The target is an acetyltransferase from Paenibacillus polysaccharolyticus.

Target sequence: MKGNQVLEEISMKWTEKEKAQRGLLYDNNNDEQLIRERTYAKEMCYDYNQIRPSNLKDREILIQKLFAKTGEKFLIEQPFYCDQGYNIEIGDHFYCNHNTVMLDAGKISFGDYVFIGAQLRLLYT

Starting minibinder sequence: GILIIIAEDEGKELINEFPVPPGSEVKINMFVFESINKDGQRILVSEIEVEDEVKVQRLTSEVVLPN

Predicted starting complex, target first:
């Protein structure tokens, strides 16, 4: 009874994004805010993957805008894909090879000097 | 929650699952060092450390280095 009332109160007060951040059940597929956020990340990844490889400055700027936090030196090879971006933090001297996918439904932070090989799929479910 | 890391090795997918508390922040660290395997070959050892609020889980891989 009381546990059911608490869950109902949470459902009435919290957005689906807030539920997700707290590890509660949430509607990922139909929530308007989460859809907009995933669409934003898709657009950013599309733009990232269209930047000419030699344009290291624009590649760096876009990743810094997409991710929650970055170190000073990093390199992410194209193509790269993620679901949100804002749940990803990378350290200094982070390297990520081609065709990496990060489905960042929860917060993921990488330390310094992390080297990720090609075609890695990292899924937080 | 579960953190799943899928890597490709020699055309095969290697799937590693790391159970984590729901909603927790997952920290990923990498440690790389040289060693020698049982055949006397120089190897590079990569250890991935997956840390959540309660535990640390580890995955180790090795690559034989050229001489």
């Amino acid at each position: 009874m009381k546990g059911n009332q608490v869950l109902e109160e949470i459902s009435m007060k919290w957005t689906e994004k807030e539920k997700a951040q707290r590890g509660l059940l949430y509607d990922n597929n139909n929530d308007e805010q989460l859809i907009r956020e995933r669409t934003y990340a898709k657009e950013m990844c599309y733009d990232y993957n269209q930047i000419r490889p030699s344009n290291l400055k624009d590649r760096e700027i876009l990743i810094q805008k997409l991710f929650a936090k970055t170190g000073e030196k990093f390199l992410i090879e194209q193509p790269f894909y993620c679901d949100q971006g804002y749940n990803i933090e990378i350290g200094d001297h982070f390297y990520c090879n081609h065709n990496t996918v990060m489905l960042d439904a929860g917060k993921i932070s990488f330390g310094d000097y992390v080297f990720i090989g090609a075609q890695l799929r990292l899924l937080y479910t | 929650g579960i953190l799943i890391i899928i890597a490709e090795d020699e055309g095969k997918e290697l799937i590693n699952e790391f159970p984590v508390p729901p909603g927790s922040e997952v920290k990923i660290n990498m440690f790389v060092f040289e060693s020698i395997n049982k055949d006397g070959q120089r190897i590079l050892v990569s250890e991935i450390e997956v840390e959540d609020e309660v535990k640390v889980q580890r995955l180790t891989s090795e690559v034989v280095l050229p001489n």

All structures and binding effects described here come from prediction, not measurement.

## Glu25 to Arg, Val26 to Ile

The starting binder is the template, the design each variant is built on and compared with. Its Glu25 rests against target Lys107, hydrogen-bonds to Ser109 and lies near the like-charged Glu89. Its Val26 pairs through the backbone with target Lys107 and Ser109 and contacts Tyr124.

With Arg25 and Ile26, neither variant nor template is predicted to be the better binder, and the template stays. Arg25 forms a salt bridge with Glu89 but loses the Ser109 bond and sits near the positive Lys107, perhaps trading one repulsion for another. Ile26 keeps valine's contacts.

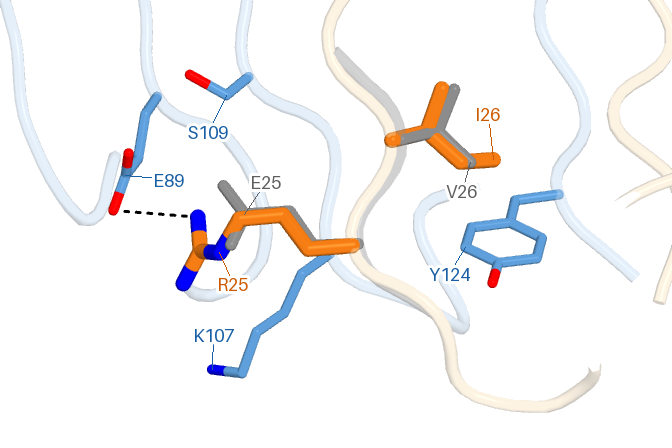
Glu25 to Arg and Val26 to Ile near target Glu89, Lys107, Ser109 and Tyr124, with old side chains gray, new ones orange and target residues blue. Each close-up shows one of several predicted models, with close polar atoms joined by dashes; only those that persist from model to model count as bonds in the text.

## Gly1 to Leu, Val26 to Asn

Binder Gly1 grazes target Thr125, while Val26 lies against Tyr124. These mutations are predicted to compromise affinity severely, and no reliable complex emerges. A polar amide may suit the aromatic surface of Tyr124 poorly, though Leu1 could also contribute.

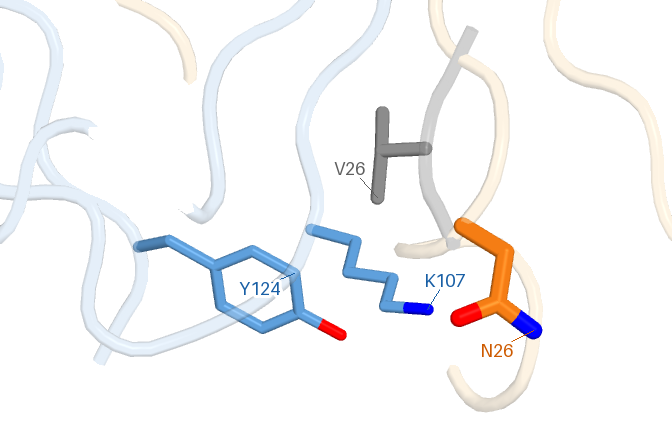
Val26 to Asn, overlaid on the template's pose, beside target Lys107 and Tyr124.

## Gly1 to Arg, Ile2 to Phe

Next to Gly1, at the start of the binder's first strand, Ile2 makes backbone hydrogen bonds to target Thr125. Introduced together, Arg1 and Phe2 are a setback for predicted binding. Phe2 keeps those bonds, and Arg1 lies along Tyr124 and Thr125, bonding to the latter's backbone. The contacts do not explain the loss.

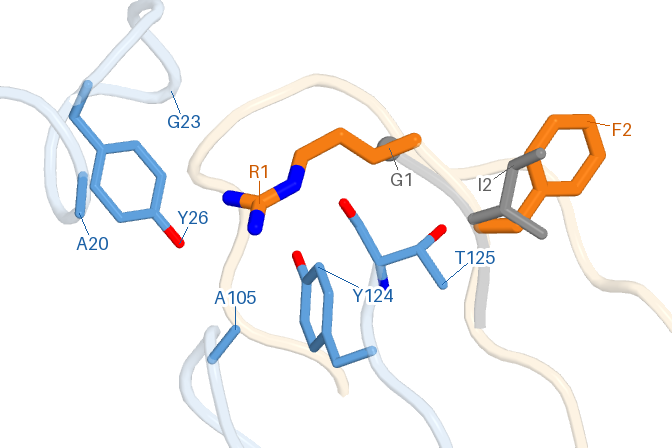
Gly1 to Arg and Ile2 to Phe near target Tyr124 and Thr125.

## Leu3 to His, Ile4 to Glu

Binder Leu3 nestles against target Leu122 and Tyr124, and Ile4 pairs with the backbone of Leu123. After these mutations, the binder shows a large loss in computed affinity, and its placement becomes uncertain. More polar side chains plausibly fit badly along this hydrophobic stretch of the target.

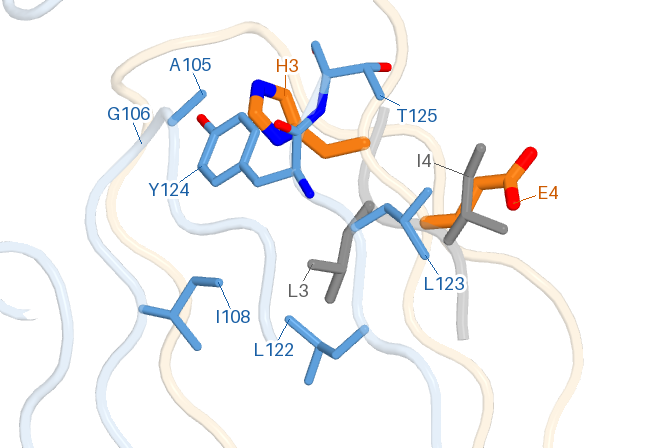
Leu3 to His and Ile4 to Glu, overlaid on the template's pose, near target Leu122, Leu123 and Tyr124.

## Ile4 to Tyr, Ile28 to Arg

Ile4 pairs with target Leu123. Ile28, in the binder's third strand, presses against target Ile108 and Phe110 while its backbone bonds to Ser109 and Gly111. The variant is expected to bind far less strongly and has no dependable pose. Placing a charge against that nonpolar patch is a likely cost, but the bulk of Tyr4 may matter too.

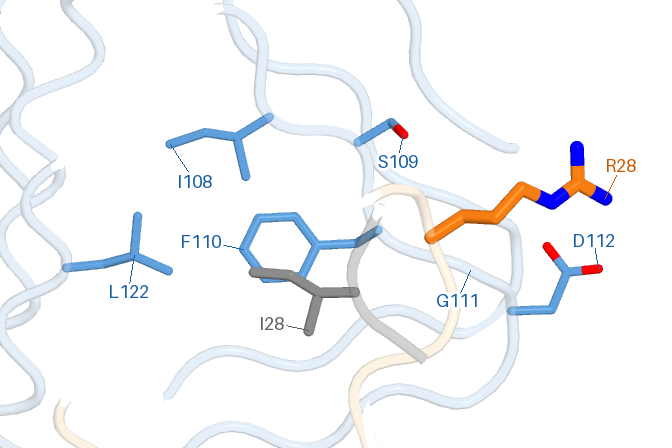
Ile28 to Arg, overlaid on the template's pose, near target Ile108, Phe110 and Leu122.

## Ile6 to Phe, Pro22 to Tyr

Binder Ile6 meets target Arg121 through both backbone bonding and packing, and Pro22, in a loop, rests on target Gly23. Of the two designs, the template is the better predicted binder. Phe6 retains the Arg121 contacts, but Tyr22 only brushes Gly23, and binder Ile5 leaves target Leu120. The larger rings may unsettle the fit.

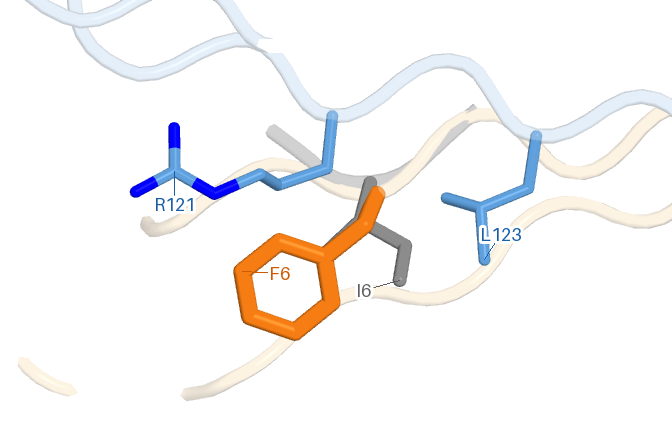
Ile6 to Phe beside target Arg121 and Leu123.

## Pro21 to Asp, Ile28 to Arg

Binder Pro21 only skims target Tyr124, whereas Ile28 covers Ile108 and Phe110. The mutations sharply compromise modelled affinity, leaving no credible complex. Arg28 has now fared badly with different partners, which casts suspicion on it without isolating it.

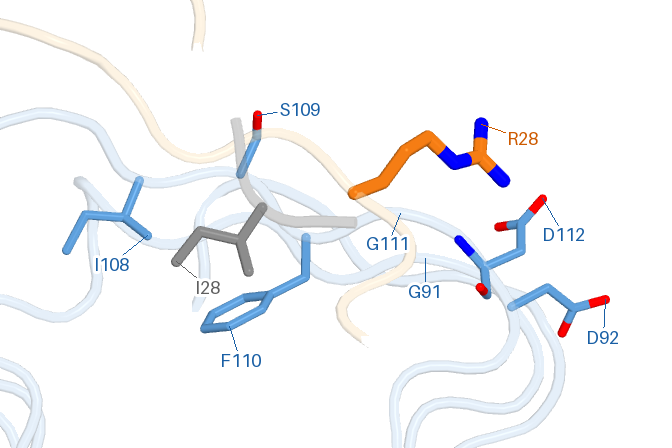
Ile28 to Arg, overlaid on the template's pose, along target Ile108 to Asp112.

## Gly23 to Pro, Ile28 to Glu

The binder's own Gly23 lies loosely near target Gln21, Arg22, Gly23 and Tyr124, and Ile28 sits on Ile108 and Phe110. Pro23 with Glu28 is a major setback for predicted binding, and the pose is unresolved. A negative charge seems no more welcome on the patch than a positive one, although proline could also distort the loop.

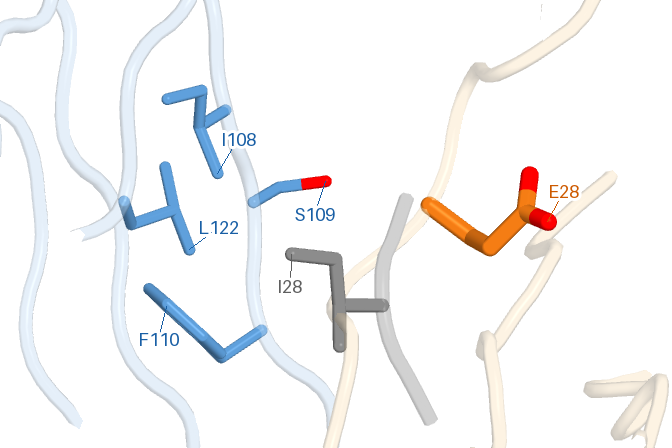
Ile28 to Glu, overlaid on the template's pose, near target Ile108, Phe110 and Leu122.

## Leu3 to Gln, Ile28 to Gly

Both binder residues cover hydrophobic target side chains: Leu3 meets Leu122 and Tyr124, and Ile28 meets Ile108 and Phe110. After the mutations, expected affinity falls far below the template's, with no trustworthy pose. Both strands presumably lose nonpolar packing, and glycine also favors strand structure less than isoleucine does.

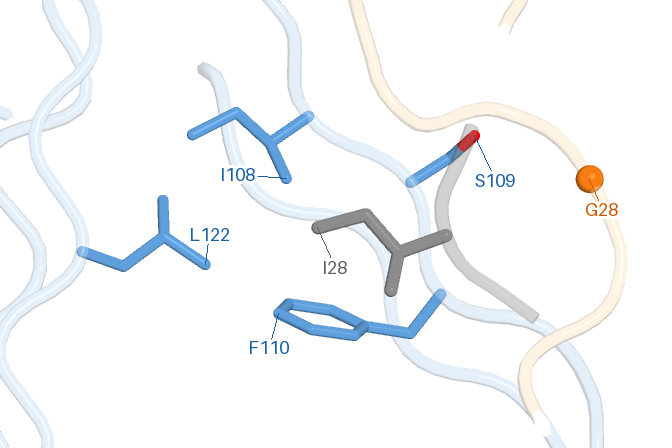
Ile28 to Gly, overlaid on the template's pose, near target Ile108, Phe110 and Leu122.

## Val26 to Gln, Met30 to Ile

In the binder's third strand, Val26 contacts target Tyr124, and Met30 lies on Val114 and Phe115. The variant is predicted to bind much less strongly and cannot be placed with confidence. Gln26 echoes the earlier Asn26, again suggesting that an amide is unsuitable here, but the effect of Ile30 cannot be separated.

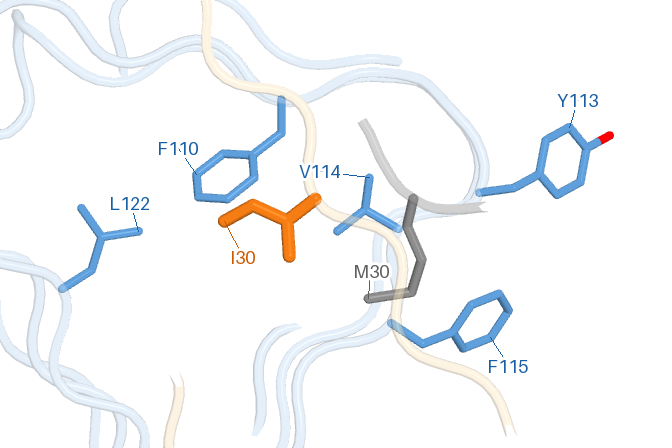
Met30 to Ile, overlaid on the template's pose, near target Phe110, Val114 and Phe115.

## Glu25 to Gln, Met30 to Glu

Binder Glu25 touches target Lys107 and Ser109 near Glu89, while Met30 contacts Val114 and Phe115. Neither variant nor template emerges as the better predicted binder, so the template stays.

Gln25 remains against Lys107, shedding both the repulsion and the Ser109 bond, and Glu30 makes no lasting target contact. Binder Ile4 now packs against target Leu123, Ile5 moves from Leu120 to Leu122, and Glu8 pairs with the backbone of Gln119. These gains may offset the lost methionine packing.

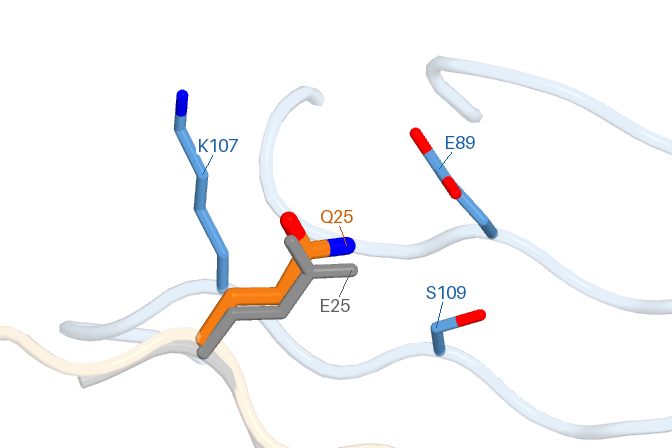
Glu25 to Gln near target Glu89, Lys107 and Ser109.

## Ser24 to Met, Ile28 to Thr

Binder Ser24 hydrogen-bonds to target Tyr124 through both backbone and side chain, and Ile28 packs against Ile108 and Phe110. The mutations greatly compromise computed affinity, and no convincing pose remains. Methionine lacks serine's hydroxyl, while threonine keeps isoleucine's branching but is smaller and more polar. Either change could be responsible.

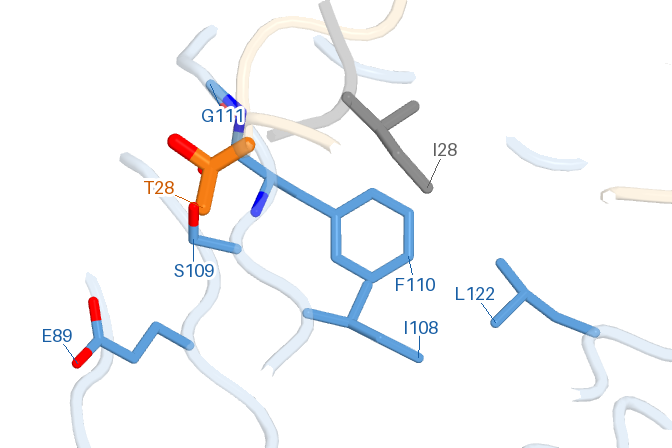
Ile28 to Thr, overlaid on the template's pose, near target Ile108, Phe110 and Leu122.

## Ile4 to Val, Val26 to Ile

Binder Ile4 pairs with target Leu123, and Val26 pairs with Lys107 and Ser109 while touching Tyr124. The exchange is neutral for predicted binding and is not carried forward. These contacts all persist, and Val4 adds packing against Leu123. Both positions appear to tolerate a methyl group more or less when the residue stays branched and nonpolar.

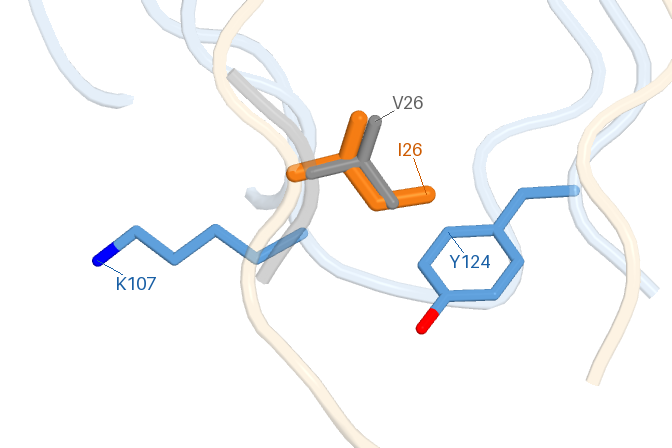
Val26 to Ile beside target Lys107 and Tyr124.

## Glu25 to Asp, Ile28 to Tyr

Binder Glu25 reaches target Lys107 and Ser109, and Ile28 fits against Ile108 and Phe110. After these mutations, modelled affinity drops steeply and the binding geometry is uncertain. Since variants with Arg25 or Gln25 hold their own, Tyr28 is the likelier cause, perhaps being too bulky for the site. Asp25 is not cleared, however.

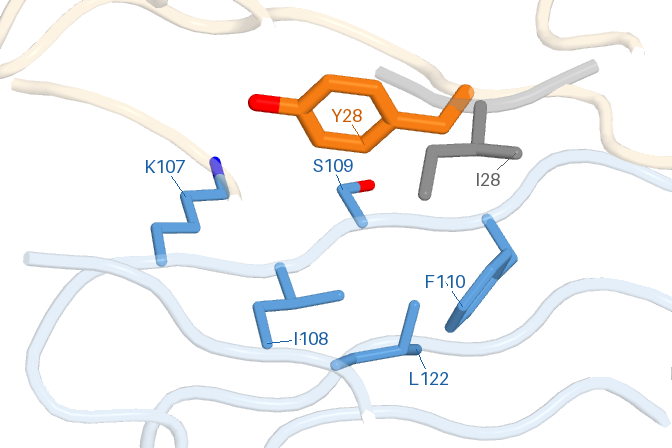
Ile28 to Tyr near target Ile108, Phe110 and Leu122.

## Ile4 to Val, Ile5 to Leu

Binder Ile4 bonds to the backbone of target Leu123, and Ile5 contacts Leu120. The variant is expected to bind about as strongly as the template, which is retained. Val4 keeps the pairing, and Leu5 packs against Leu122 instead. Binder Ile6 gains contact with target Leu123, Ile28 with Leu122, and Glu8 hydrogen-bonds to Gln119. Added contacts, it seems, need not bring a net benefit.

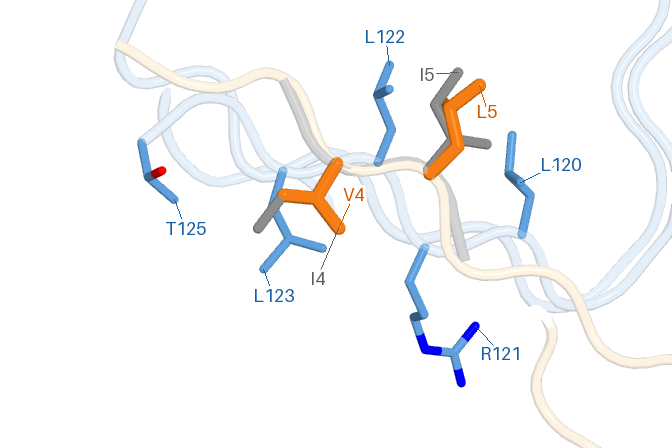
Ile4 to Val and Ile5 to Leu along target Leu120 to Leu123.

## Leu3 to Tyr, Lys27 to Leu

Binder Leu3 lies against target Leu122 and Tyr124, while Lys27 makes only glancing contact with Ser109. Of the two designs, the variant is by far the better predicted binder, and it becomes the template.

Leu27 packs against Ser109, and the first strand slips by one residue. Binder Gly1, Tyr3 and Ile5 now pair with target Thr125, Leu123 and Arg121, while Ile2 lies against Tyr124 and Ile5 leaves Leu120. Leucine may help by adding nonpolar contact and removing a positive charge in the vicinity of target Lys107, but this variant cannot divide the credit.

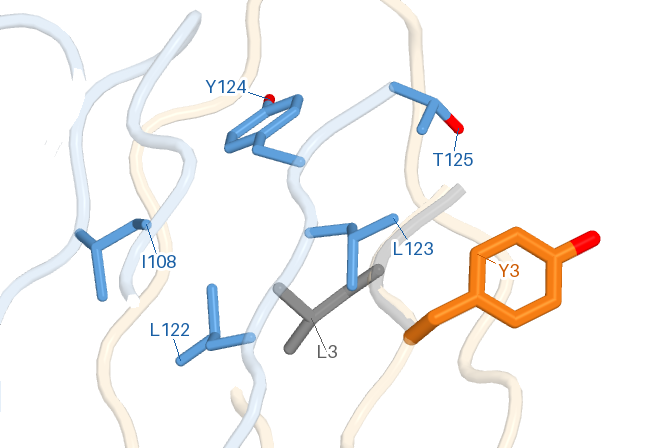
Leu3 to Tyr near target Leu122, Leu123 and Tyr124.

## Tyr3 to Leu, Met30 to Ile

In the new template, Tyr3 pairs with target Leu123, and Met30 bonds to the backbone of Phe115 and touches Ile116. The mutations boost predicted affinity, and this variant becomes the template, with Leu27 retained.

Leu3 returns to Leu122 and Tyr124, and the original register is restored, with binder Ile2 and Ile4 pairing with target Thr125 and Leu123. Ile30 keeps the Phe115 bond and fits among Phe110, Val114 and Ile116. Either effect could account for the gain. Tyr3 is evidently dispensable, and Gln26 now looks the likelier cause of the earlier loss with Ile30, although the template differs.

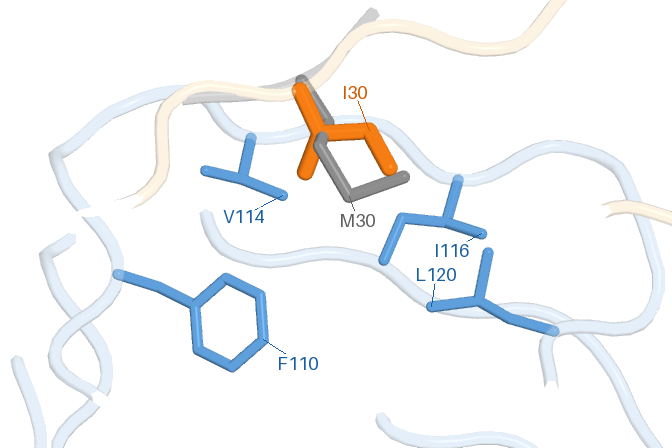
Met30 to Ile among target Phe110, Val114, Ile116 and Leu120.

## Ile5 to Tyr, Ile6 to Asp

Binder Ile5 now contacts target Leu120 and Leu122, and Ile6 pairs with and packs against Arg121. Tyr5 with Asp6 is a large setback for predicted binding, and the template stays.

The strand slips again. Tyr5 takes over the Arg121 backbone bond and lies against Arg121 and Leu123, Asp6 merely grazes Ala118 and Gln119, and binder Leu3 loses target Leu122. Because a similar slip accompanied a gain earlier, lost aliphatic packing is a more plausible cause than register alone.

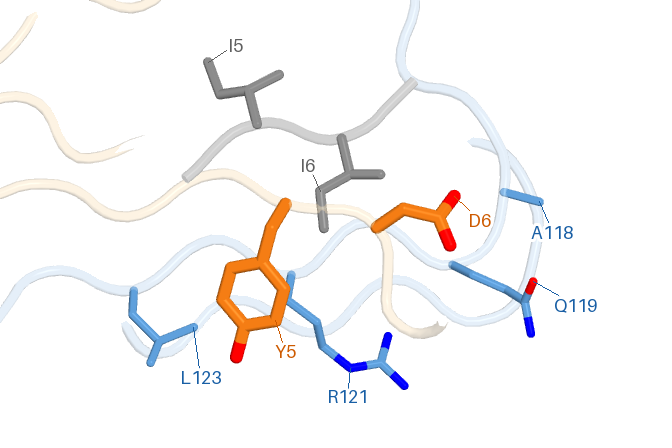
Ile5 to Tyr and Ile6 to Asp near target Ala118, Gln119, Arg121 and Leu123, with the old binder overlaid on the new pose.

## The final design

The best design overall carries Lys27 to Leu and Met30 to Ile. It is predicted to bind far better than the starting binder, through a confidently modelled interface.

Final sequence: GILIIIAEDEGKELINEFPVPPGSEVLINIFVFESINKDGQRILVSEIEVEDEVKVQRLTSEVVLPN

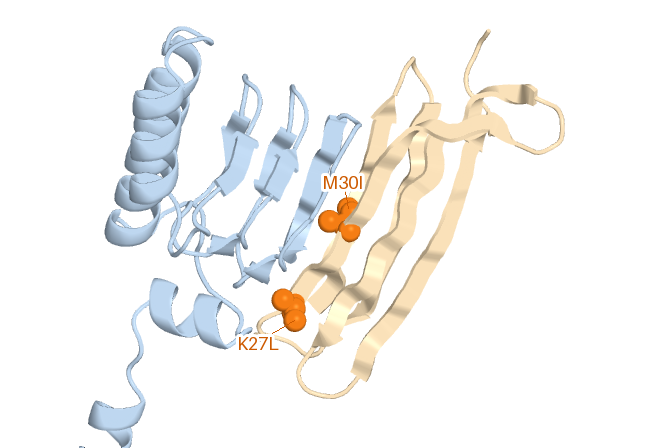
The final complex, with the target pale blue, the binder pale orange and side chains that differ from the start as orange spheres.

## What the target asks of a binder

The predictions favor two binder strands paired with the target's backbone: binder residues 2 to 8 along target Thr125 to Gln119, and 26 to 32 along Lys107 to Gly117. Because mutations come in pairs, preferences at single positions are inferences.

The favored side chains are mostly aliphatic. Binder Leu3 and Ile5 cover target Leu120, Leu122 and Tyr124, with Ile or Val at position 4 and Ile at 6. Position 26 takes Val or Ile against Tyr124, Leu27 rests on Ser109, and Ile30 fits among Phe110, Val114 and Ile116. Ile28, against Ile108 and Phe110, is best left alone, since every variant replacing it loses a reliable pose.

Around this core, the final binder hydrogen-bonds from Ser24 to target Tyr124 and from Glu8 to Gln119, and Glu13 forms a salt bridge with Arg121. Position 25 accepts Glu, Gln or Arg without a clear preference. The predictions argue against amides at 26, His or Gln at 3, acids or tyrosine at 4 to 6 as tested, and charged, smaller or bulkier replacements at 28.